# Lecture Notes: An Antibody Fv Against a Flavobacterium Response Regulator

The target is a two-component response regulator from Flavobacterium; the sequence shown may be one domain of it.

Target sequence: MIIDDNEIDIFIASHVMLKHSFAENIIKYTDPKEALNYLIINQDDTTALPEVILLDIMMPLMNGFEFMENYEQLNNKIKKHCKVFIVSSTIDKEDLQRAEDDINVVGFQVKPIDHKFINSIS

Starting antibody Fv, heavy-chain variable domain (HC) and light-chain variable domain (LC), each numbered sequentially: VH: EVQLQQSGPVLVKPGASVKISCKASGYTSTFDFSHWVRQSNGKSLEWIGRIFIGIGFKSYKHNFKDKASLTVDKSSSTAYMELHSLTSEDSAVYYCAREPIEYWGQGTTLTVSS VL: QAVVTQESALTTSPGETVTLTCRSSTGAVTTGYHLNWVQEKPDHLFTGLIAGTDGRLPGVPARFSGSLIGDKAALTITGAQTEDEAIYFCALASKNRYVFGGGTKLTVL

Folding the sequences together gives this model.
Amino acid sequence: MIIDDNEIDIFIASHVMLKHSFAENIIKYTDPKEALNYLIINQDDTTALPEVILLDIMMPLMNGFEFMENYEQLNNKIKKHCKVFIVSSTIDKEDLQRAEDDINVVGFQVKPIDHKFINSIS
Amino acid sequence: EVQLQQSGPVLVKPGASVKISCKASGYTSTFDFSHWVRQSNGKSLEWIGRIFIGIGFKSYKHNFKDKASLTVDKSSSTAYMELHSLTSEDSAVYYCAREPIEYWGQGTTLTVSS
Amino acid sequence: QAVVTQESALTTSPGETVTLTCRSSTGAVTTGYHLNWVQEKPDHLFTGLIAGTDGRLPGVPARFSGSLIGDKAALTITGAQTEDEAIYFCALASKNRYVFGGGTKLTVL
């Protein structure tokens, strides 16, 4: 799953993931509230859940950290199944610390998503 | 199916540093954390921190962030914990665990003797 | 700081059903918590039993089950056996860290 308000960044990430056969199916959202609703509805059905979530920080109406505050309220099955990577255009020490302080976050990556990153998590 | 093999027991003097290894074998994934836990005599288990094997993303319990340093060698599926400025209070059995605390290593006994 | 509380000791007999509990100082244990049950046998042998609320791990005997009872996480052993004599830890994670309980020493007489 890719959650990013920038359609170009979604295209780049999805293209790299498909080119490396990292994913068979990619769920894409430009609106983080719609992505969160999908996870809420499907939190008990692991066959409908993504294994990887790429979550952008800077999004209108709900930033990536606000998304994670709502994600924290979901059940432990989805939190065990899904691996959430925070993605950012730049390295900010405060943002990195917030990501490190969230038990549900497995990584912090600078955009654009590239072959090196995909290989490191393959 | 994951098997975790830790380095052997260590006896050191106060002020020393040590590095404990944890090698994973079987069906191992870089899409997982290596967790570290210690058990002291007369105390329960304490979670120290974790490191994501694939990219080295790590976090520590607050009281261990200056005591422990976590690293990973992705190519050998080996995680490491370095412990610094050791005191007798650091004498314990140290464990690594995966997925996240479902599979445990055999433990590494650390004795800090003055 | 979250404190995780378990019974310090319980005694049961072979064939009996025993329930161990795990309470958090921060509030009720819900399906939203990362939750693990771990068994410690002699010579520092740690084995995972339950992941999440009720997810029995591969190779764990069917007599072990996880649940939520009221505000607590629970580990139930249905038909306890002498080899179940061990120390049982729960671990809860909320926010940024795992917290272990003090462990329950189960004696099977």

Structures and binding outcomes alike are computed here; none of them has been measured.

## The third loops, CDR-H3 and CDR-L3

The first candidate carries two changes, HC P100D in CDR-H3 and LC N96T in CDR-L3. Versus the starting design, the P100D/N96T variant is probably the stronger binder, and it becomes the incumbent. HC P100 hardly meets target K80, whereas D100 forms a salt bridge with it, as opposite charges can. LC T96 keeps the packing on target D101 that N96 had. Elsewhere, HC R50 loses a bond to the backbone of D102 and HC K74 one to S120, while HC W47 gains packing on I103. The new salt bridge is a plausible source of the gain, but the two changes are not separated.

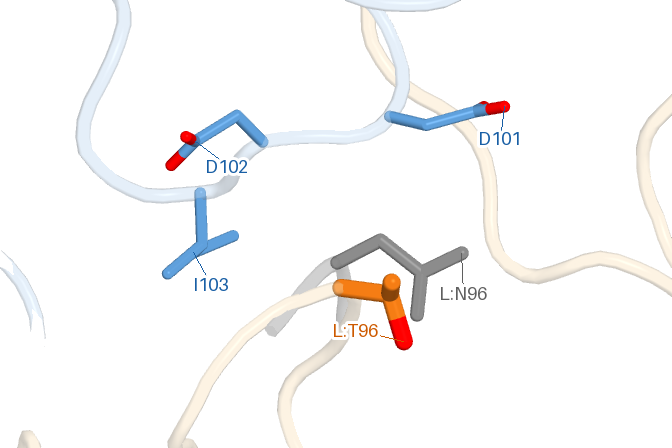
Close-up of LC N96T, with the old side chain in gray, the new one in orange and target residues D101, D102 and I103 in blue. Here and below, any dashes link polar atoms that lie close in one sampled model; the text goes by what most predictions agree on, which may be fewer bonds.

## HC position 50 and the light-chain contacts

The next candidate pairs HC R50V in CDR-H2 with LC L35G in CDR-L1. For R50V/L35G, the model expects binding to fall sharply, so the incumbent stays. In the incumbent, the R50 side chain hydrogen-bonds to the backbone of target I103 and V105 and also packs on I103. LC L35 only grazes N76. The variant's pose is too uncertain for its contacts to be read. Valine has no polar group to replace arginine's hydrogen bonds, which may explain much of the drop, though L35G could contribute.

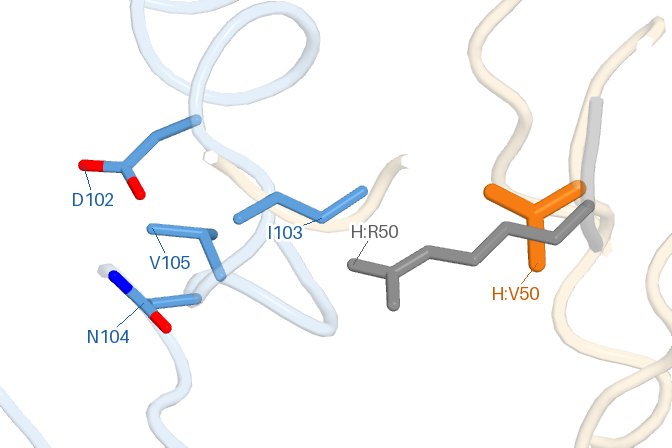
Close-up of HC R50V, the variant laid onto the earlier design's pose, with target residues D102, I103, N104 and V105.

LC H34Y, in CDR-L1, comes next. With H34Y, binding is predicted to weaken, and the incumbent is kept. H34 packs on target K79 and hydrogen-bonds to N104. Y34 gives up both, packing instead on N76 and K80 and hydrogen-bonding to K80. Contacts are exchanged rather than simply lost, so they do not settle the matter; tyrosine's greater size may suit this spot less well.

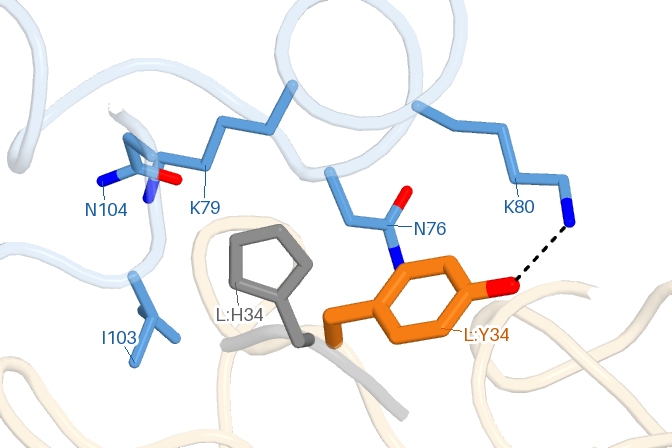
Close-up of LC H34Y, with target residues N76, K79, K80, I103 and N104.

The following candidate makes one change in CDR-L3, LC Y98V. Binding with Y98V is predicted to worsen by a large margin, and the change is dropped. Y98 packs on target I103. With valine there, the model no longer places the residue confidently. Valine is hydrophobic too, but it is smaller and lacks an aromatic ring, so it probably offers I103 too little surface.

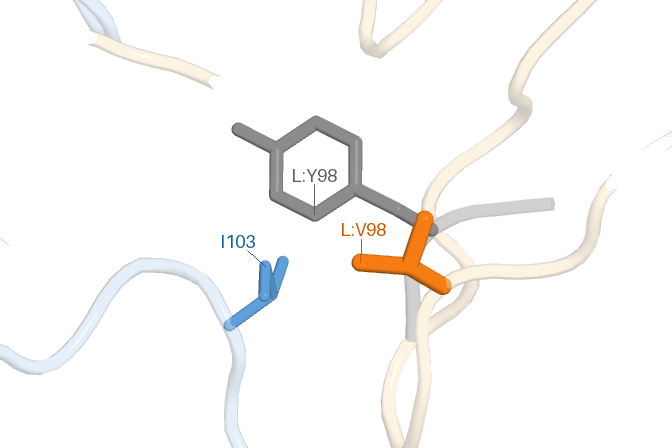
Close-up of LC Y98V, with target residue I103.

## CDR-H1 against the hydrophobic patch

HC F31M sits in CDR-H1. In the F31M variant, the bond with the target is predicted to be stronger than in the incumbent, and M31 is carried forward. F31 packs on target V52, K83, F85 and I121; M31 keeps all of these except V52. HC W47 also loses its packing on I103. The contact list has therefore shrunk, and it does not explain the gain. What can be said is that methionine, also hydrophobic, suits this largely hydrophobic patch.

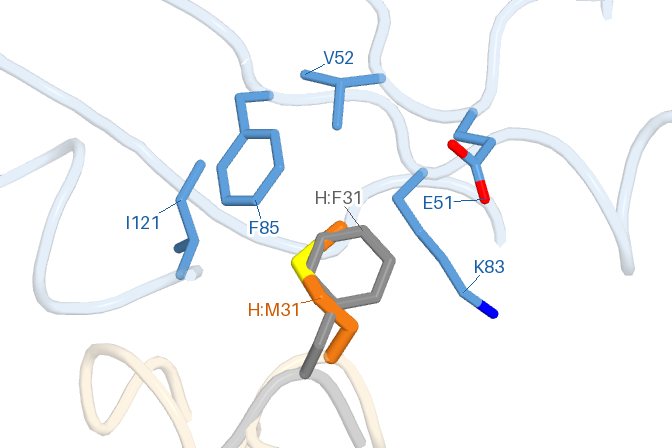
Close-up of HC F31M, with target residues E51, V52, K83, F85 and I121.

## CDR-L1 along the target helix

The next candidate, LC G32S in CDR-L1, was built from the new incumbent. Toward the target, it is predicted to be neither stronger nor weaker, and the change is not adopted. G32 makes a hydrogen bond from its backbone to target K79, and S32 retains it. The serine side chain adds packing on Q73, and HC R50 regains its bond to the backbone of D102. These additions seem to be worth little overall.

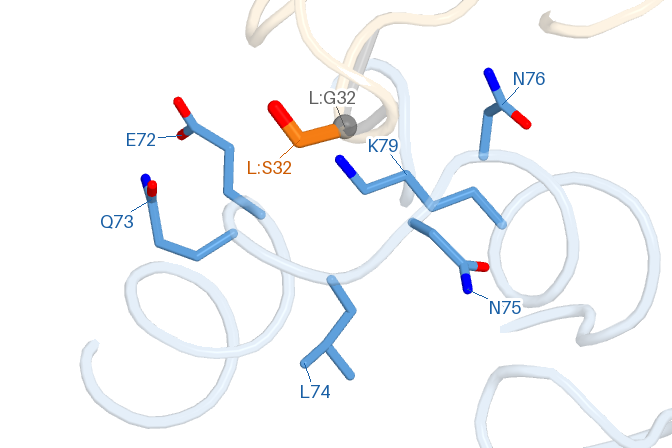
Close-up of LC G32S, with target residues E72, Q73, L74, N75, N76 and K79.

Now G32S returns together with LC H34I. Versus the incumbent, the G32S/H34I variant is probably an equally good binder, so the incumbent remains. S32 again packs on target Q73 and keeps the backbone bond to K79. I34 holds the packing on K79 and adds I103, but loses the hydrogen bond to N104. New hydrophobic contact may offset the lost polar one, though a paired test cannot prove it.

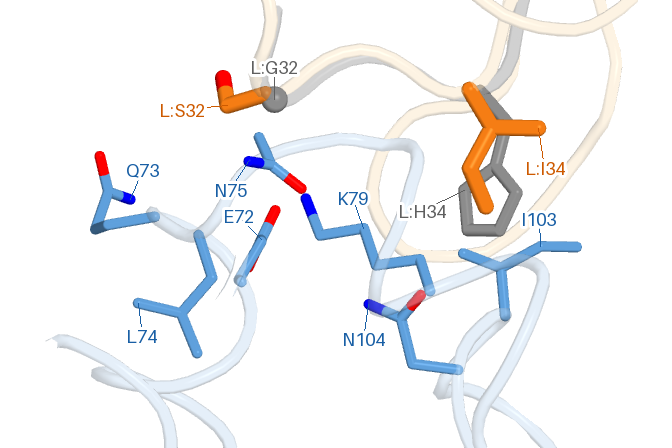
Close-up of LC G32S and LC H34I, with target residues E72, Q73, L74, N75, K79, I103 and N104.

At the same glycine, the next candidate tries LC G32I. For G32I, the model expects binding to hold, and the incumbent is unchanged. I32 packs on target Q73, as serine did, and its backbone still bonds to K79. A polar and a greasy side chain thus give the same predicted result, which suggests that the backbone bond matters more here than the side chain.

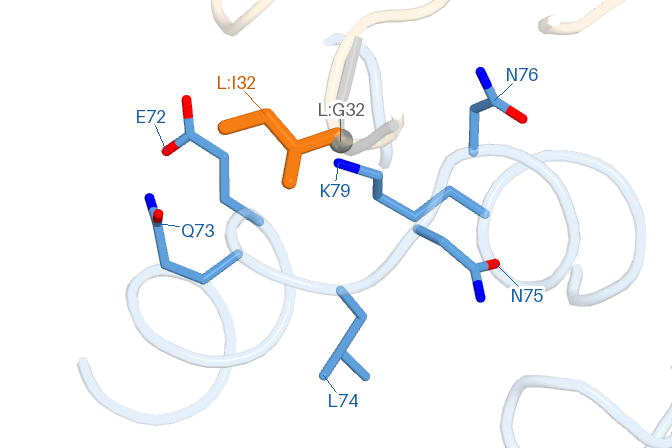
Close-up of LC G32I, with target residues E72, Q73, L74, N75, N76 and K79.

## The tip of CDR-H2 and its light-chain neighbors

HC G54R places a long, positively charged side chain in CDR-H2. With G54R, binding is predicted to weaken greatly, and glycine stays. G54 barely reaches target S120. R54 packs on S120 and I121 and hydrogen-bonds to the backbone of S122. Two neighbors gain as well: R50 bonds to the backbone of D102, and I55 packs on S120. Yet T30 loses its bond to the backbone of S122, M31 its packing on I121, and F52 its packing on F85. The bulky arginine probably costs more in disturbed neighbors than it earns itself.

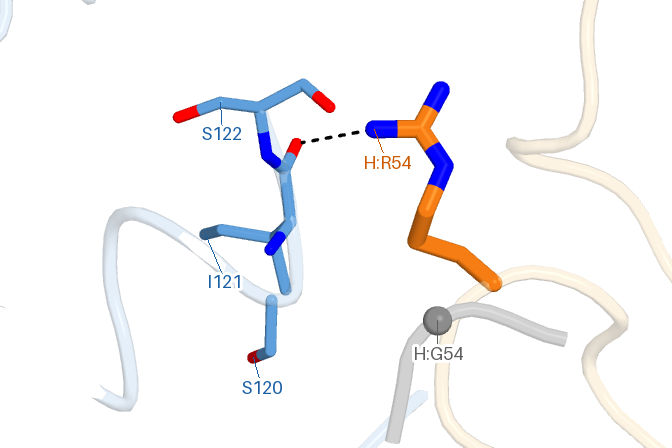
Close-up of HC G54R, with target residues S120, I121 and S122.

In CDR-L2, the next candidate carries LC G52S. Binding with G52S is predicted to hold, and the incumbent stays. G52 only brushes target N76, while S52 packs on K77. LC D54 gains a salt bridge with K77, and HC R50 regains the D102 backbone bond. The contacts look richer without a predicted benefit, and they do not show why.

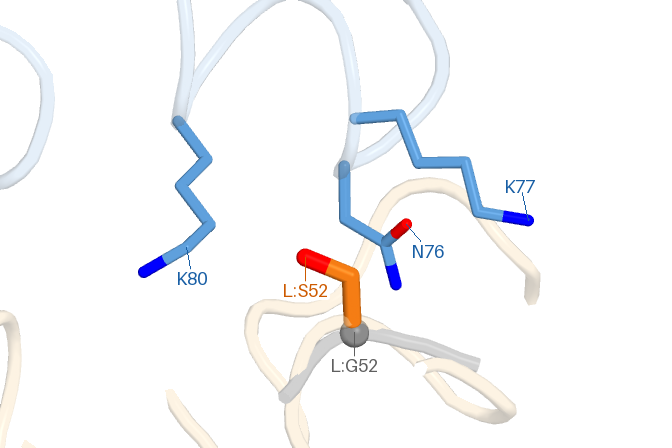
Close-up of LC G52S, with target residues N76, K77 and K80.

Four changes arrive together next: HC G54K, LC G52D, LC S94G and LC R97G. In this variant, the bond with the target is predicted to be far weaker than in the incumbent, and none of the four is kept. LC D52 does well on paper, packing on and hydrogen-bonding to target N76 and forming a salt bridge with K80. HC K54 packs on I121 and bonds to the backbone of S122. But T30 loses its bond to S122, and M31 its packing on F85 and I121. LC positions 94 and 97, in CDR-L3, make only marginal contact before and after. As with arginine, a long charged side chain at HC 54 may disturb the neighboring hydrophobic contacts, but the other changes could share the blame.

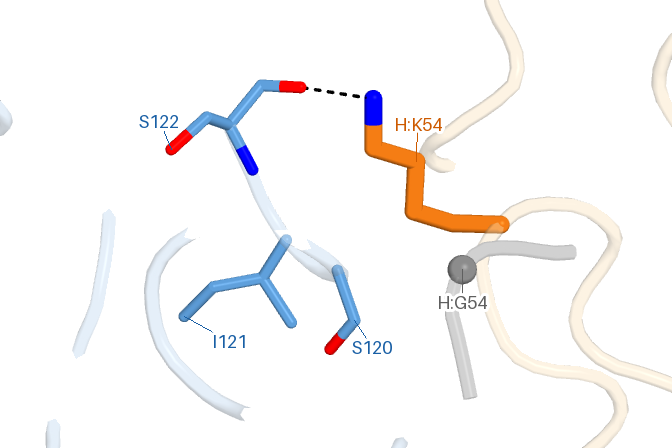
Close-up of HC G54K, with target residues S120, I121 and S122.

Another four-change candidate combines HC G54A and HC I55V in CDR-H2 with LC T53I in CDR-L2 and LC Y98W in CDR-L3. It was built from the incumbent. Toward the target, it is predicted to be the stronger binder, and all four changes are carried forward. HC A54 packs on target I121. V55 keeps I55's contact with F85 but drops G107 and F117. LC I53 loses T53's hydrogen bond to N76, while W98 still packs on I103, now joined by LC A93. HC R50 regains its D102 backbone bond, and T30 loses the one to S122. Added hydrophobic contact around I121 and I103 may outweigh the losses, but no single change can claim the gain.

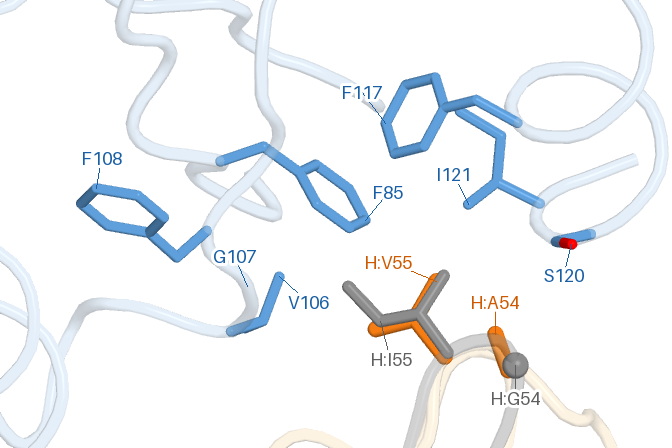
Close-up of HC I55V and HC G54A, with target residues F85, V106, G107, F108, F117, S120 and I121.

## The center of CDR-H2

The next candidate joins HC F52L in CDR-H2 to HC E102W in CDR-H3. Versus the incumbent, the F52L/E102W variant is probably a much weaker binder, and it is set aside. F52 packs on target K83, F85 and V106; L52 keeps only V106. E102 forms a salt bridge with K80, while W102 finds no steady partner. V55 also loses its packing on F85. Leucine's smaller surface and tryptophan's lack of charge both fit the drop, but their shares are unknown.

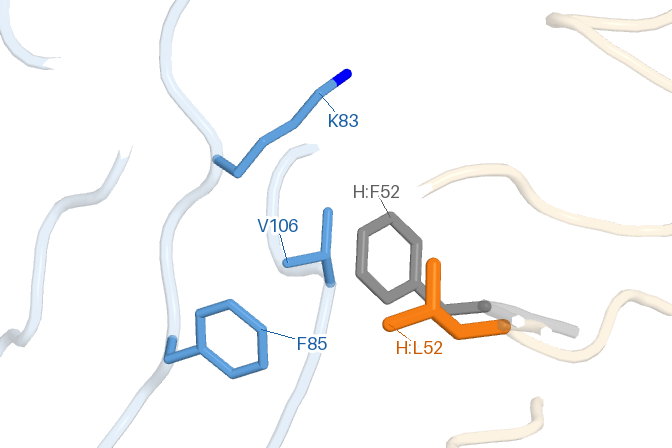
Close-up of HC F52L, with target residues K83, F85 and V106.

Four CDR-H2 changes follow: HC R50L, V55S, F57I and K58R. For this combination, the model expects binding to fall steeply, and the incumbent stays. R50 bonds to the backbone of target D102, I103 and V105. V55 packs on F85, and F57 covers A99, E100, V105, V106, G107 and F108. K58 scarcely touches E100. None of the replacements is placed with confidence. Leucine cannot make arginine's hydrogen bonds, which may be part of the cause, but the test cannot divide it.

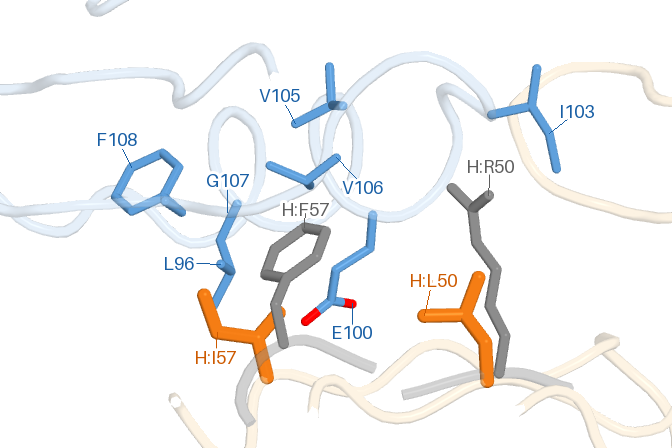
Close-up of HC F57I and HC R50L, the variant laid onto the earlier design's pose, with target residues L96, E100, I103, V105, V106, G107 and F108.

HC R50K and HC F52D are paired next. With R50K/F52D, binding is predicted to weaken severely, and both changes are dropped. R50's backbone bonds and F52's packing on target K83, F85 and V106 are both at stake, and the model gives no dependable pose for either replacement. Lysine keeps the positive charge, but aspartate puts a negative charge where F52 met hydrophobic F85 and V106. That mismatch is a likely contributor, with the lysine's effect left open.

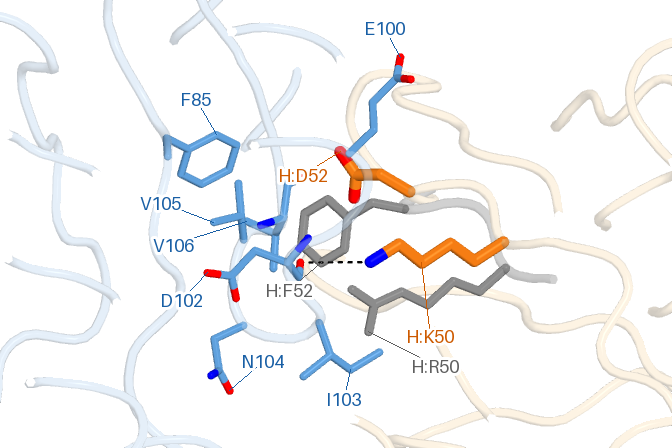
Close-up of HC R50K and HC F52D, with target residues F85, E100, D102, I103, N104, V105 and V106.

## The CDR-L1 backbone at N76

This candidate changes LC T31K and LC Y33N in CDR-L1. Binding with T31K/Y33N is predicted to hold, and the incumbent is retained. Residues 31 and 33 both reach target N76 through their backbones, and those hydrogen bonds survive. LC H34 also gains packing on N76. Since the bonds do not come from the side chains, it makes sense that the swaps matter little.

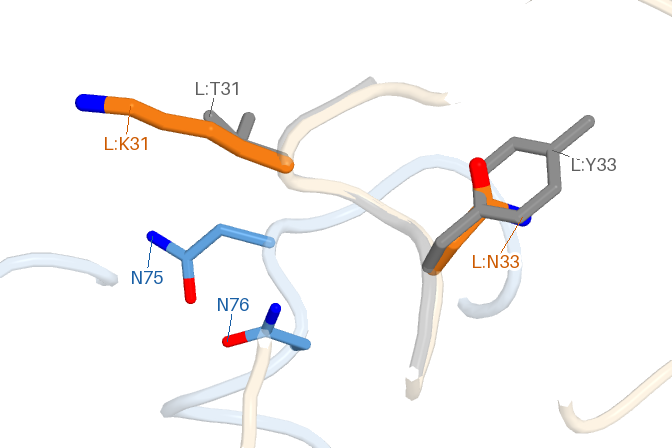
Close-up of LC T31K and LC Y33N, with target residues N75 and N76.

## The whole interface

The overall best is the candidate that brought in HC A54 and V55 with LC I53 and W98, on top of the earlier HC M31 and D100 and LC T96. It is predicted to bind far more strongly than the starting design, and its modelled interface is confident. In that final model, K80 is bridged by HC E102; the D100 bridge seen earlier is not among the contacts.

Final design, HC and LC: VH: EVQLQQSGPVLVKPGASVKISCKASGYTSTMDFSHWVRQSNGKSLEWIGRIFIAVGFKSYKHNFKDKASLTVDKSSSTAYMELHSLTSEDSAVYYCAREDIEYWGQGTTLTVSS VL: QAVVTQESALTTSPGETVTLTCRSSTGAVTTGYHLNWVQEKPDHLFTGLIAGIDGRLPGVPARFSGSLIGDKAALTITGAQTEDEAIYFCALASKTRWVFGGGTKLTVL

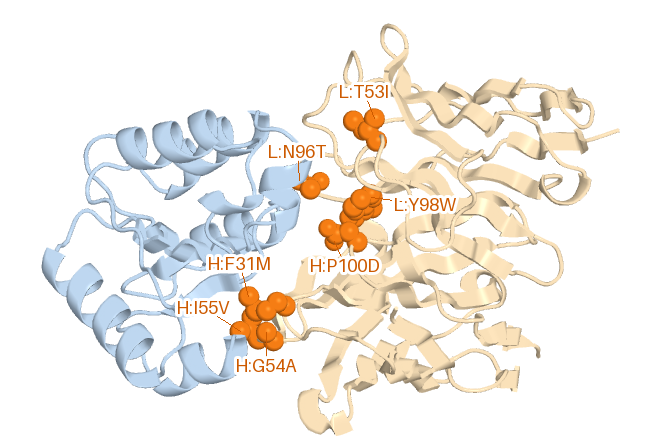
The whole final complex, with the target in pale blue, the binder in pale orange and the side chains that differ from the start as orange spheres.

## What this target wants from a binder

The predictions favor a CDR-H2 built around HC R50, F52 and F57. R50 reaches the backbone of target D102, I103 and V105, and every candidate that replaced it, with valine, leucine or lysine, was predicted to be far weaker, though always alongside other changes. Position 52 favors a large aromatic side chain on K83, F85 and V106; leucine and aspartate both appeared in failing pairs. F57 covers the most target residues, but its one replacement came in a group of four.

At HC 54, the predictions favor something small. Arginine alone was costly, lysine sat in a failing group, and alanine in an improving one. HC 31 favors methionine over phenylalanine, a result isolated but unexplained. HC 55 seems to suit a hydrophobic residue near F85, on evidence only from combinations.

On the light chain, position 98 favors an aromatic ring against I103: valine alone was costly, and tryptophan belonged to an improving group. At position 34, tyrosine is best avoided, while isoleucine was tolerated beside G32S. Positions 31, 32 and 33 work largely through their backbones and look tolerant of the side chains tried. Position 52 accepts serine without gain.

Finally, an acid in CDR-H3 suits positively charged K80, with E102 the steadier partner. The main things to avoid are long charged side chains at HC 54, loss of R50, and small or charged replacements for the aromatics facing F85, V106 and I103.